The binder covers a patch of the release factor glutamine methyltransferase from Chlamydiia where exposed leucine and aromatic side chains lie among charged residues.

Target sequence: MHSIRELLQLSTDFLKKKEITAPKLCAEELLAFVLNKKRLDLFLDYDAPVEEREVGRYRSLIKRKSEGEPLGYLLETAEFLDCVLAVSPAVLVPRQETEILVSMALKEIPNKPKVLWDLCSGSGCMGIAAKKHRPLLNVTLADLSFEALECAKANAKQNEVDVTCVQGDLLAPFEGQKADFIFCNPPYVAEEDYPKLEKEVHFEPRQAHIAKERGLEFYLRLAAELPPFLASGAKIFLEIGHNQGTQVLEIFHQSHWKQKRCEKDWAGNDRFFFLEFSHELP

Starting binder, a 92-residue miniprotein: GIPPRSPDAREFRAEFEYQRRVFKKLKEFAKQIRKDGSPDAIEFFKELNEYEKFLEAVKKAGKLSLRLLEEIEDKIVELILMFYFVLDKMRQ

Predicted structure:
Amino acid sequence: MHSIRELLQLSTDFLKKKEITAPKLCAEELLAFVLNKKRLDLFLDYDAPVEEREVGRYRSLIKRKSEGEPLGYLLETAEFLDCVLAVSPAVLVPRQETEILVSMALKEIPNKPKVLWDLCSGSGCMGIAAKKHRPLLNVTLADLSFEALECAKANAKQNEVDVTCVQGDLLAPFEGQKADFIFCNPPYVAEEDYPKLEKEVHFEPRQAHIAKERGLEFYLRLAAELPPFLASGAKIFLEIGHNQGTQVLEIFHQSHWKQKRCEKDWAGNDRFFFLEFSHELP
Amino acid sequence: GIPPRSPDAREFRAEFEYQRRVFKKLKEFAKQIRKDGSPDAIEFFKELNEYEKFLEAVKKAGKLSLRLLEEIEDKIVELILMFYFVLDKMRQ
């Protein structure tokens, strides 16, 4: 008995009252998903009735969205730099700022058989996108979570890229090996700050967000541990927290860290920390 | 359902052809309000005709991008909603 028009209007109003970001888009995407239609088809059939089974499914998804659940988990997918990635509660939903990181990094990464490691890979979004855009790269995805790596393996297959997936804590699985490029979007939220984050964040794995040392744990570990794993001239591309630029710059103080720069996202927050490794002294 | 994909060049063209088919269907629906003389109907047909010319120009140029396809989708949604607004008023 409910039309597409009625469902979209009621759901958009409901999500707006719940202060959900982009409530119209969420309502439209979820209904299109339930009906297995494209967005434009919804509007062509605007007054068409929706079957009660589908209304029930839609309302369930709208309720979950109203409680803060990420749209990517509800749709079970996310888009990332020409890739379509399966996502689940086992991984961080890929972020738009992380797309910017990889886009900037790709300007410095040629399509050559160089070695790239994606550390703390989650869904594999960064490494998979890099392999898709630079097919000659030798890409390895690493994550501590078995479940995240199963997601990343499926994503590599779905996007038709050949990557290696290894389970391990940061650099532990790479003993005796060297990389030319490092991607890392580590956990960087201080434990005391985690409760203050948006509801949506709390649906994602806690371990994907929280880092010891007031959020600096992984940067401290990378600065100390990376050098024996880096080819000379290796480039490192890190995501950082919105206020961590100065602290991360100080952590990477040794003379073998060159070309250090902190870049901001579109909102003006610290977000990207790029640097280069050289054995040569100044 | 099938997740949305990031298009490459052939996928851009396939998406554009889909959008053109949707636009053609809207033109067929628009016959229902063709004789309505209201200011809203006049504006709808003005925009519909102008956008038809735009889509033909895009087809001839053959240059597609993700940004352009998103703009086309949004405009087609706008036109469809204008159609339903006029249709609803006409039937009252």

The patch centres on target Leu40, Phe43 and Leu44, which face the binder's first and third helices. All structures and binding outcomes here are computed, and none is measured. Each step makes one or more swaps in the binder and is compared with the reference, the best design up to that point.

## Step 1: Positions 18 and 81

Problem: What follows from p.Tyr18Ile in helix 1 together with p.Leu81Ala in helix 3?

Solution: The modelled interface deteriorates sharply, and the start remains the reference. There, binder Tyr18 lies against target Lys38, Leu40 and Asp41, hydrogen bonding to the aspartate, while binder Leu81 meets target Phe43 and Tyr46. The variant cannot be placed reliably, so its contacts are unknown. Smaller side chains probably give up useful packing and hydrogen bonding, but neither swap can be blamed alone.

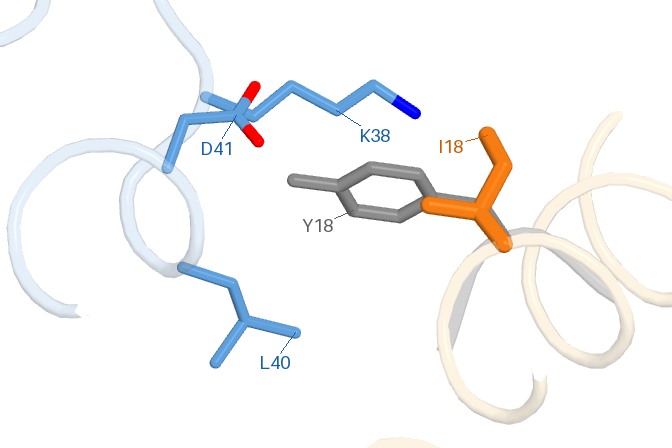
The p.Tyr18Ile swap, overlaid on the reference pose, with the old side chain gray, the new one orange and target Lys38, Leu40 and Asp41 blue. These views use one predicted model apiece and draw its polar contacts as dashes; only those that persist from model to model count as bonds in the text.

## Step 2: Position 29

Problem: How does p.Phe29Tyr, in helix 1, affect the design?

Solution: It improves the modelled interface and enters the reference. Both rings rest on target Leu44, and the binder shifts its position. A hydroxyl may suit the edge of this hydrophobic patch, although the contacts offer no clear explanation.

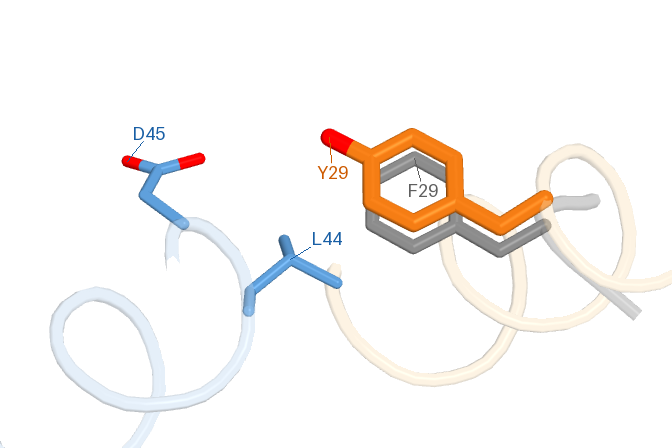
The p.Phe29Tyr swap beside target Leu44 and Asp45.

## Step 3: Position 22

Problem: What does p.Val22Leu do in helix 1?

Solution: The modelled interface deteriorates, so valine stays. Binder Val22 sits against target Leu40 and Leu44. Leucine keeps those partners and also reaches target Asp41, which suggests that the longer side chain crowds a space valine already fills.

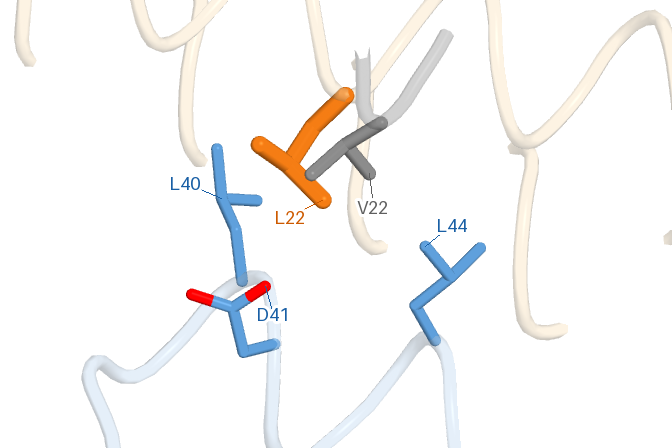
The p.Val22Leu swap with target Leu40, Asp41 and Leu44.

## Step 4: Positions 70 and 80

Problem: What happens when helix 3 takes both p.Glu70Arg and p.Ile80Phe?

Solution: The modelled interface improves, and both swaps are carried forward. Binder Glu70 has no stable partner, whereas arginine forms salt bridges with target Glu29 and Glu79, despite the nearby positive charge of target Arg39. Binder Phe80 covers target Phe43 and Leu44, as isoleucine does.

The binder also shifts: its Ser6 meets target Asn159 and its Phe12 meets target Asp82, while its Tyr84 loses a hydrogen bond to the backbone of target Leu44. Charge pairing and a broader hydrophobic face could each contribute.

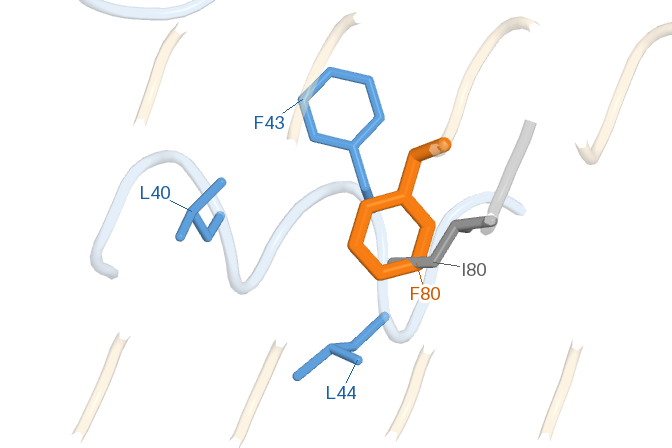
The p.Ile80Phe swap with target Leu40, Phe43 and Leu44.

## Step 5: Positions 22 and 73

Problem: How does the design fare with p.Val22Trp in helix 1 and p.Glu73Gln in helix 3?

Solution: Neither is kept, because the modelled interface deteriorates. Tryptophan retains valine's contacts with target Leu40 and Leu44 and adds a hydrogen bond to the former's backbone. Binder Gln73 still lies against target Arg39 and Leu40 but lacks glutamate's salt bridge to that arginine. Excess bulk, the missing charge or both may be responsible.

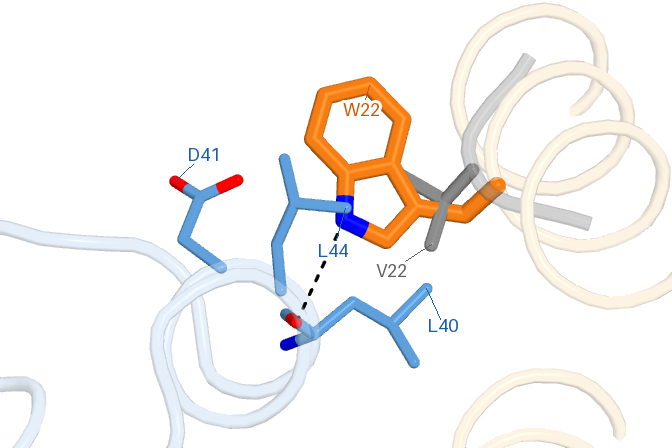
The p.Val22Trp swap near target Leu40, Asp41 and Leu44.

## Step 6: Positions 3 and 74

Problem: What comes of p.Pro3Ser in the N-terminal loop plus p.Asp74Asn in helix 3?

Solution: Together they improve the modelled interface and give a new reference. Binder position 3 has no lasting contact with either side chain. At binder position 74, a salt bridge to target Arg39 becomes a hydrogen bond.

Elsewhere, binder Ile2 reaches target Asp82 and binder Asp8 pairs with target Lys132, while binder Ser6 and Arg67 release target Asn159 and Glu99, respectively. Removing proline may let the loop settle differently, but the effects of the two swaps cannot be separated.

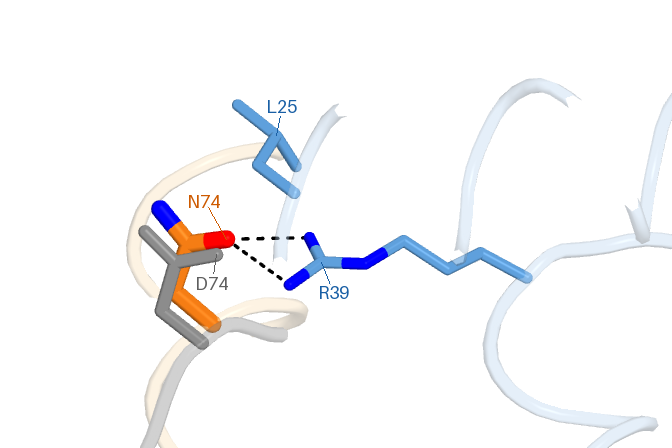
The p.Asp74Asn swap with target Leu25 and Arg39.

## Step 7: Position 8

Problem: What is the effect of p.Asp8Thr, near the start of helix 1?

Solution: The modelled interface deteriorates, and the reference stands. Binder Asp8 forms a salt bridge with target Lys132, whereas threonine finds no consistent partner here. Binder Ile2 also leaves target Asp82. In this sequence context, the charge pair seems to help hold the binder's N-terminal end in place.

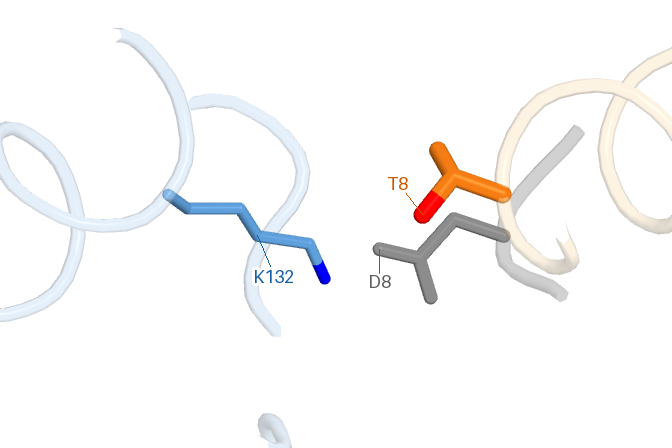
The p.Asp8Thr swap beside target Lys132.

## Step 8: Position 67

Problem: How does the design respond to p.Arg67Asn in helix 3?

Solution: Its modelled interface deteriorates greatly, so arginine is retained. Binder Arg67 only grazes target Asp82, and asparagine makes no persistent contact. Binder Ile2 loses target Asp82, and binder Gln19 loses target Leu40. These modest changes do not explain so large an effect, though longer-range attraction to acidic target residues might play a part.

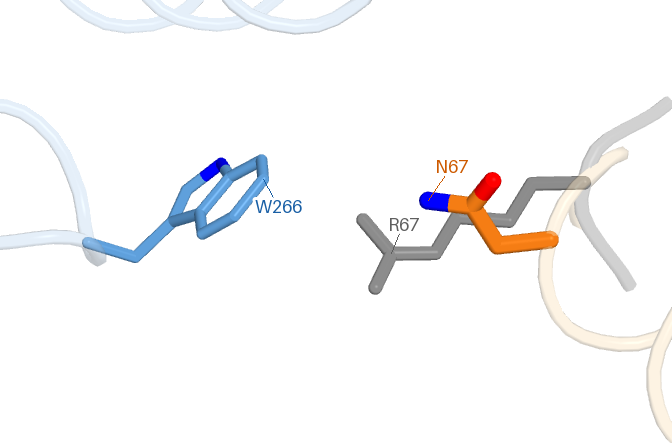
The p.Arg67Asn swap with target Trp266.

## Step 9: Position 66

Problem: Where does p.Leu66Tyr, in helix 3, leave the design?

Solution: With tyrosine the modelled interface deteriorates, and the swap is dropped. Binder Leu66 nestles against target Glu79, Asp82 and Cys83, and its backbone hydrogen bonds to the aspartate. Tyrosine keeps only the contacts with target Asp82, while binder Ile2 and Gln19 again lose their partners. The rigid ring probably fits this surface less closely than leucine.

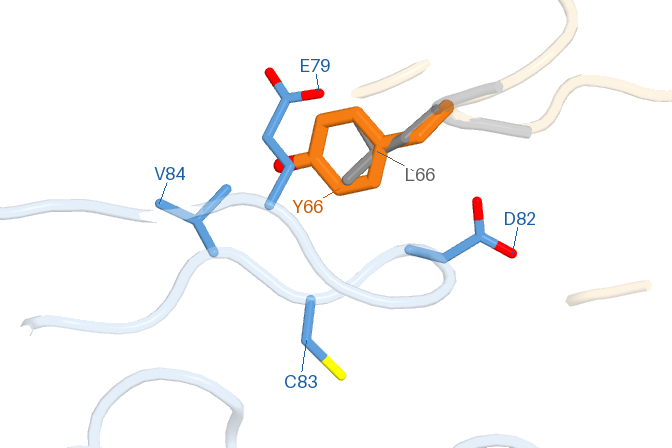
The p.Leu66Tyr swap with target Glu79, Asp82, Cys83 and Val84.

## Step 10: Positions 5, 8 and 29

Problem: What results from p.Arg5Asn in the N-terminal loop, combined with p.Asp8Thr and p.Tyr29Phe in helix 1?

Solution: The modelled interface improves, and all three join the reference. Binder position 5 has no regular partner before or after. Binder Thr8 now hydrogen bonds to target Lys132 in place of the salt bridge. Binder Phe29 stays on target Leu44 but lacks tyrosine's hydrogen bond to that residue's backbone.

Binder Gly1 gains a backbone-to-backbone hydrogen bond with target His133, while binder Tyr18 loses its bond to the backbone of target Asp41. Since threonine alone is unfavorable in step 7, and phenylalanine reverses step 2, context appears to matter, perhaps through a rearranged N-terminus. No single swap can take the credit.

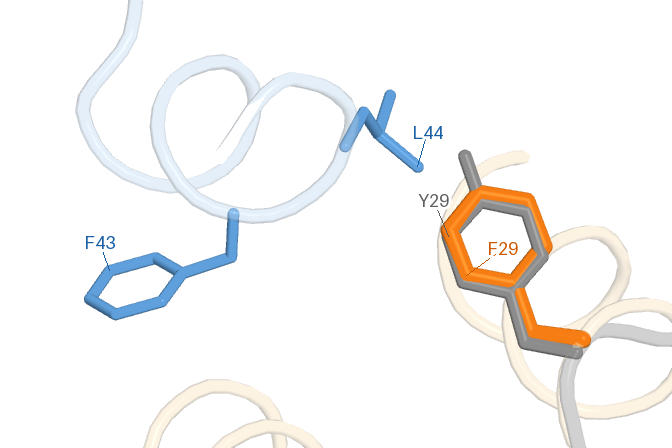
The p.Tyr29Phe swap beside target Phe43 and Leu44.

## Step 11: Positions 12 and 77

Problem: What do p.Phe12Asn in helix 1 and p.Val77His in helix 3 do together?

Solution: The modelled interface deteriorates severely, and both are discarded. Binder Phe12 leans on target Asp82, which asparagine hardly reaches. Binder Val77 meets target Phe43; histidine keeps that contact, extends to target Glu28 and Arg39, and hydrogen bonds to the glutamate.

New salt bridges appear elsewhere, but binder Gly1, Ile2 and Tyr18 lose contact with target His133, Lys132 and Leu40, respectively. The added polar contacts apparently fail to make up for disturbed packing, and either swap could be the cause.

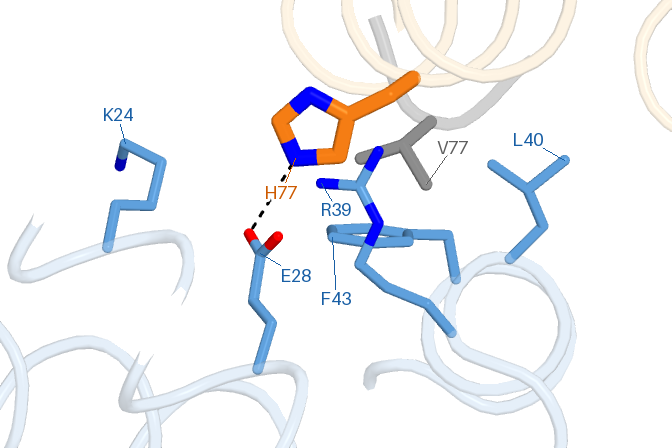
The p.Val77His swap among target Lys24, Glu28, Arg39, Leu40 and Phe43.

## Step 12: Position 84

Problem: How does p.Tyr84Ile, in helix 3, compare with the reference?

Solution: The modelled interface is essentially unchanged, and the reference keeps tyrosine. Both side chains touch target Tyr46, but only tyrosine hydrogen bonds to the backbone of target Phe43. That bond therefore seems dispensable when hydrophobic contact remains.

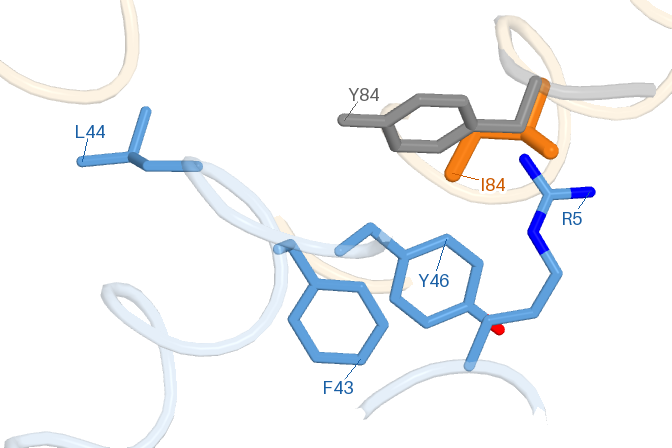
The p.Tyr84Ile swap with target Arg5, Phe43, Leu44 and Tyr46.

## Step 13: Positions 22 and 73

Problem: What if p.Val22Phe in helix 1 accompanies p.Glu73Gln in helix 3?

Solution: The pair makes the modelled interface deteriorate and is set aside. Phenylalanine adds target Asp41 to valine's partners, while binder Phe80 loses target Leu44. Binder Gln73 offers target Arg39 a hydrogen bond instead of a salt bridge. Crowding would fit all the larger residues tried at binder position 22, but the lost charge may also count here.

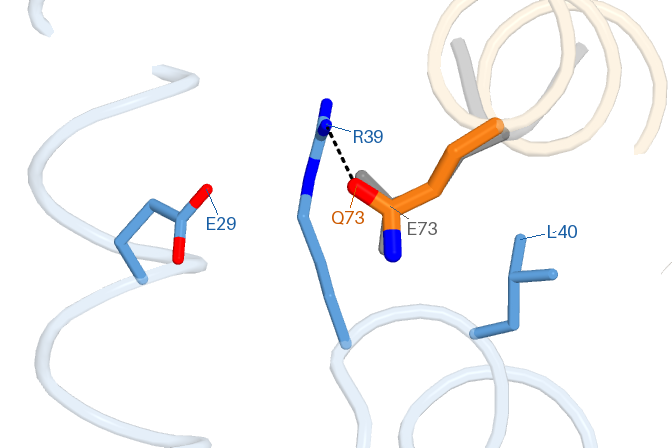
The p.Glu73Gln swap with target Glu29, Arg39 and Leu40.

## Step 14: Positions 2, 7 and 66

Problem: What is the outcome of p.Ile2Pro in the N-terminal loop, p.Pro7Ala in helix 1 and p.Leu66Arg in helix 3?

Solution: The modelled interface deteriorates, leaving the reference as it is. Binder Ile2 lies against target Lys132 and His133, whereas proline merely brushes target Asp82. Binder Pro7 rests on target Glu160, which alanine scarcely meets. Binder Gly1 also loses its bond to target His133.

Binder Arg66 gives up leucine's contact with target Cys83 but gains a salt bridge to target Glu79 and hydrogen bonds to the backbone of target Leu81 and Asp82. The N-terminal losses may outweigh these gains, although no swap is tested alone.

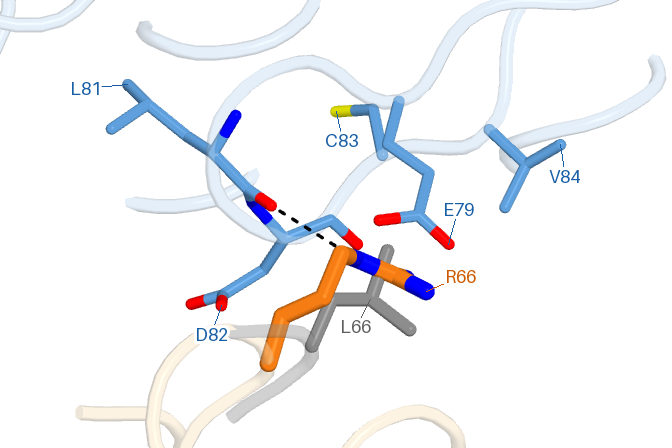
The p.Leu66Arg swap with target Glu79, Leu81, Asp82, Cys83 and Val84.

## What the predictions favor

The best design is the one from step 10, whose confidently modelled interface improves greatly on the start. It carries p.Pro3Ser, p.Arg5Asn, p.Asp8Thr, p.Glu70Arg, p.Asp74Asn and p.Ile80Phe, with binder position 29 back at phenylalanine.

Final binder: GISPNSPTAREFRAEFEYQRRVFKKLKEFAKQIRKDGSPDAIEFFKELNEYEKFLEAVKKAGKLSLRLLREIENKIVELFLMFYFVLDKMRQ

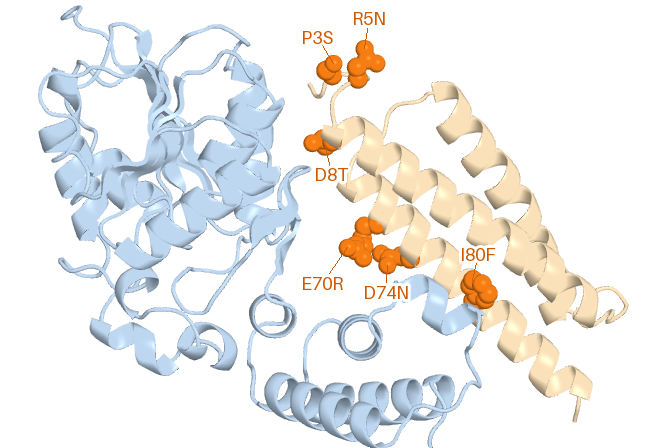
The final complex, with the target pale blue, the binder pale orange and side chains that differ from the start as orange spheres.

The predictions favor a hydrophobic face over target Leu40, Phe43, Leu44 and Tyr46. The binder supplies it through aromatic Tyr18, Phe29 and Phe80, compact Val22 and Val77, and aliphatic Ile76 and Leu81, with either tyrosine or isoleucine at position 84.

Around that face, they favor complementary polar groups: binder Glu15 for target Lys38, binder Arg70 for target Glu29 and Glu79, binder Glu73 and Asn74 for target Arg39, and binder Asp88 for target Arg5. They also favor keeping binder Leu66 and Arg67, along with an N-terminus that lies against target Lys132 and His133.

In the binder, the predictions argue against enlarging position 22, placing tyrosine at 66 or asparagine at 67, shrinking 18 and 81 together, or making 12 and 77 polar together. An extra hydrogen bond or salt bridge is no guarantee of stronger predicted binding when existing packing is disturbed.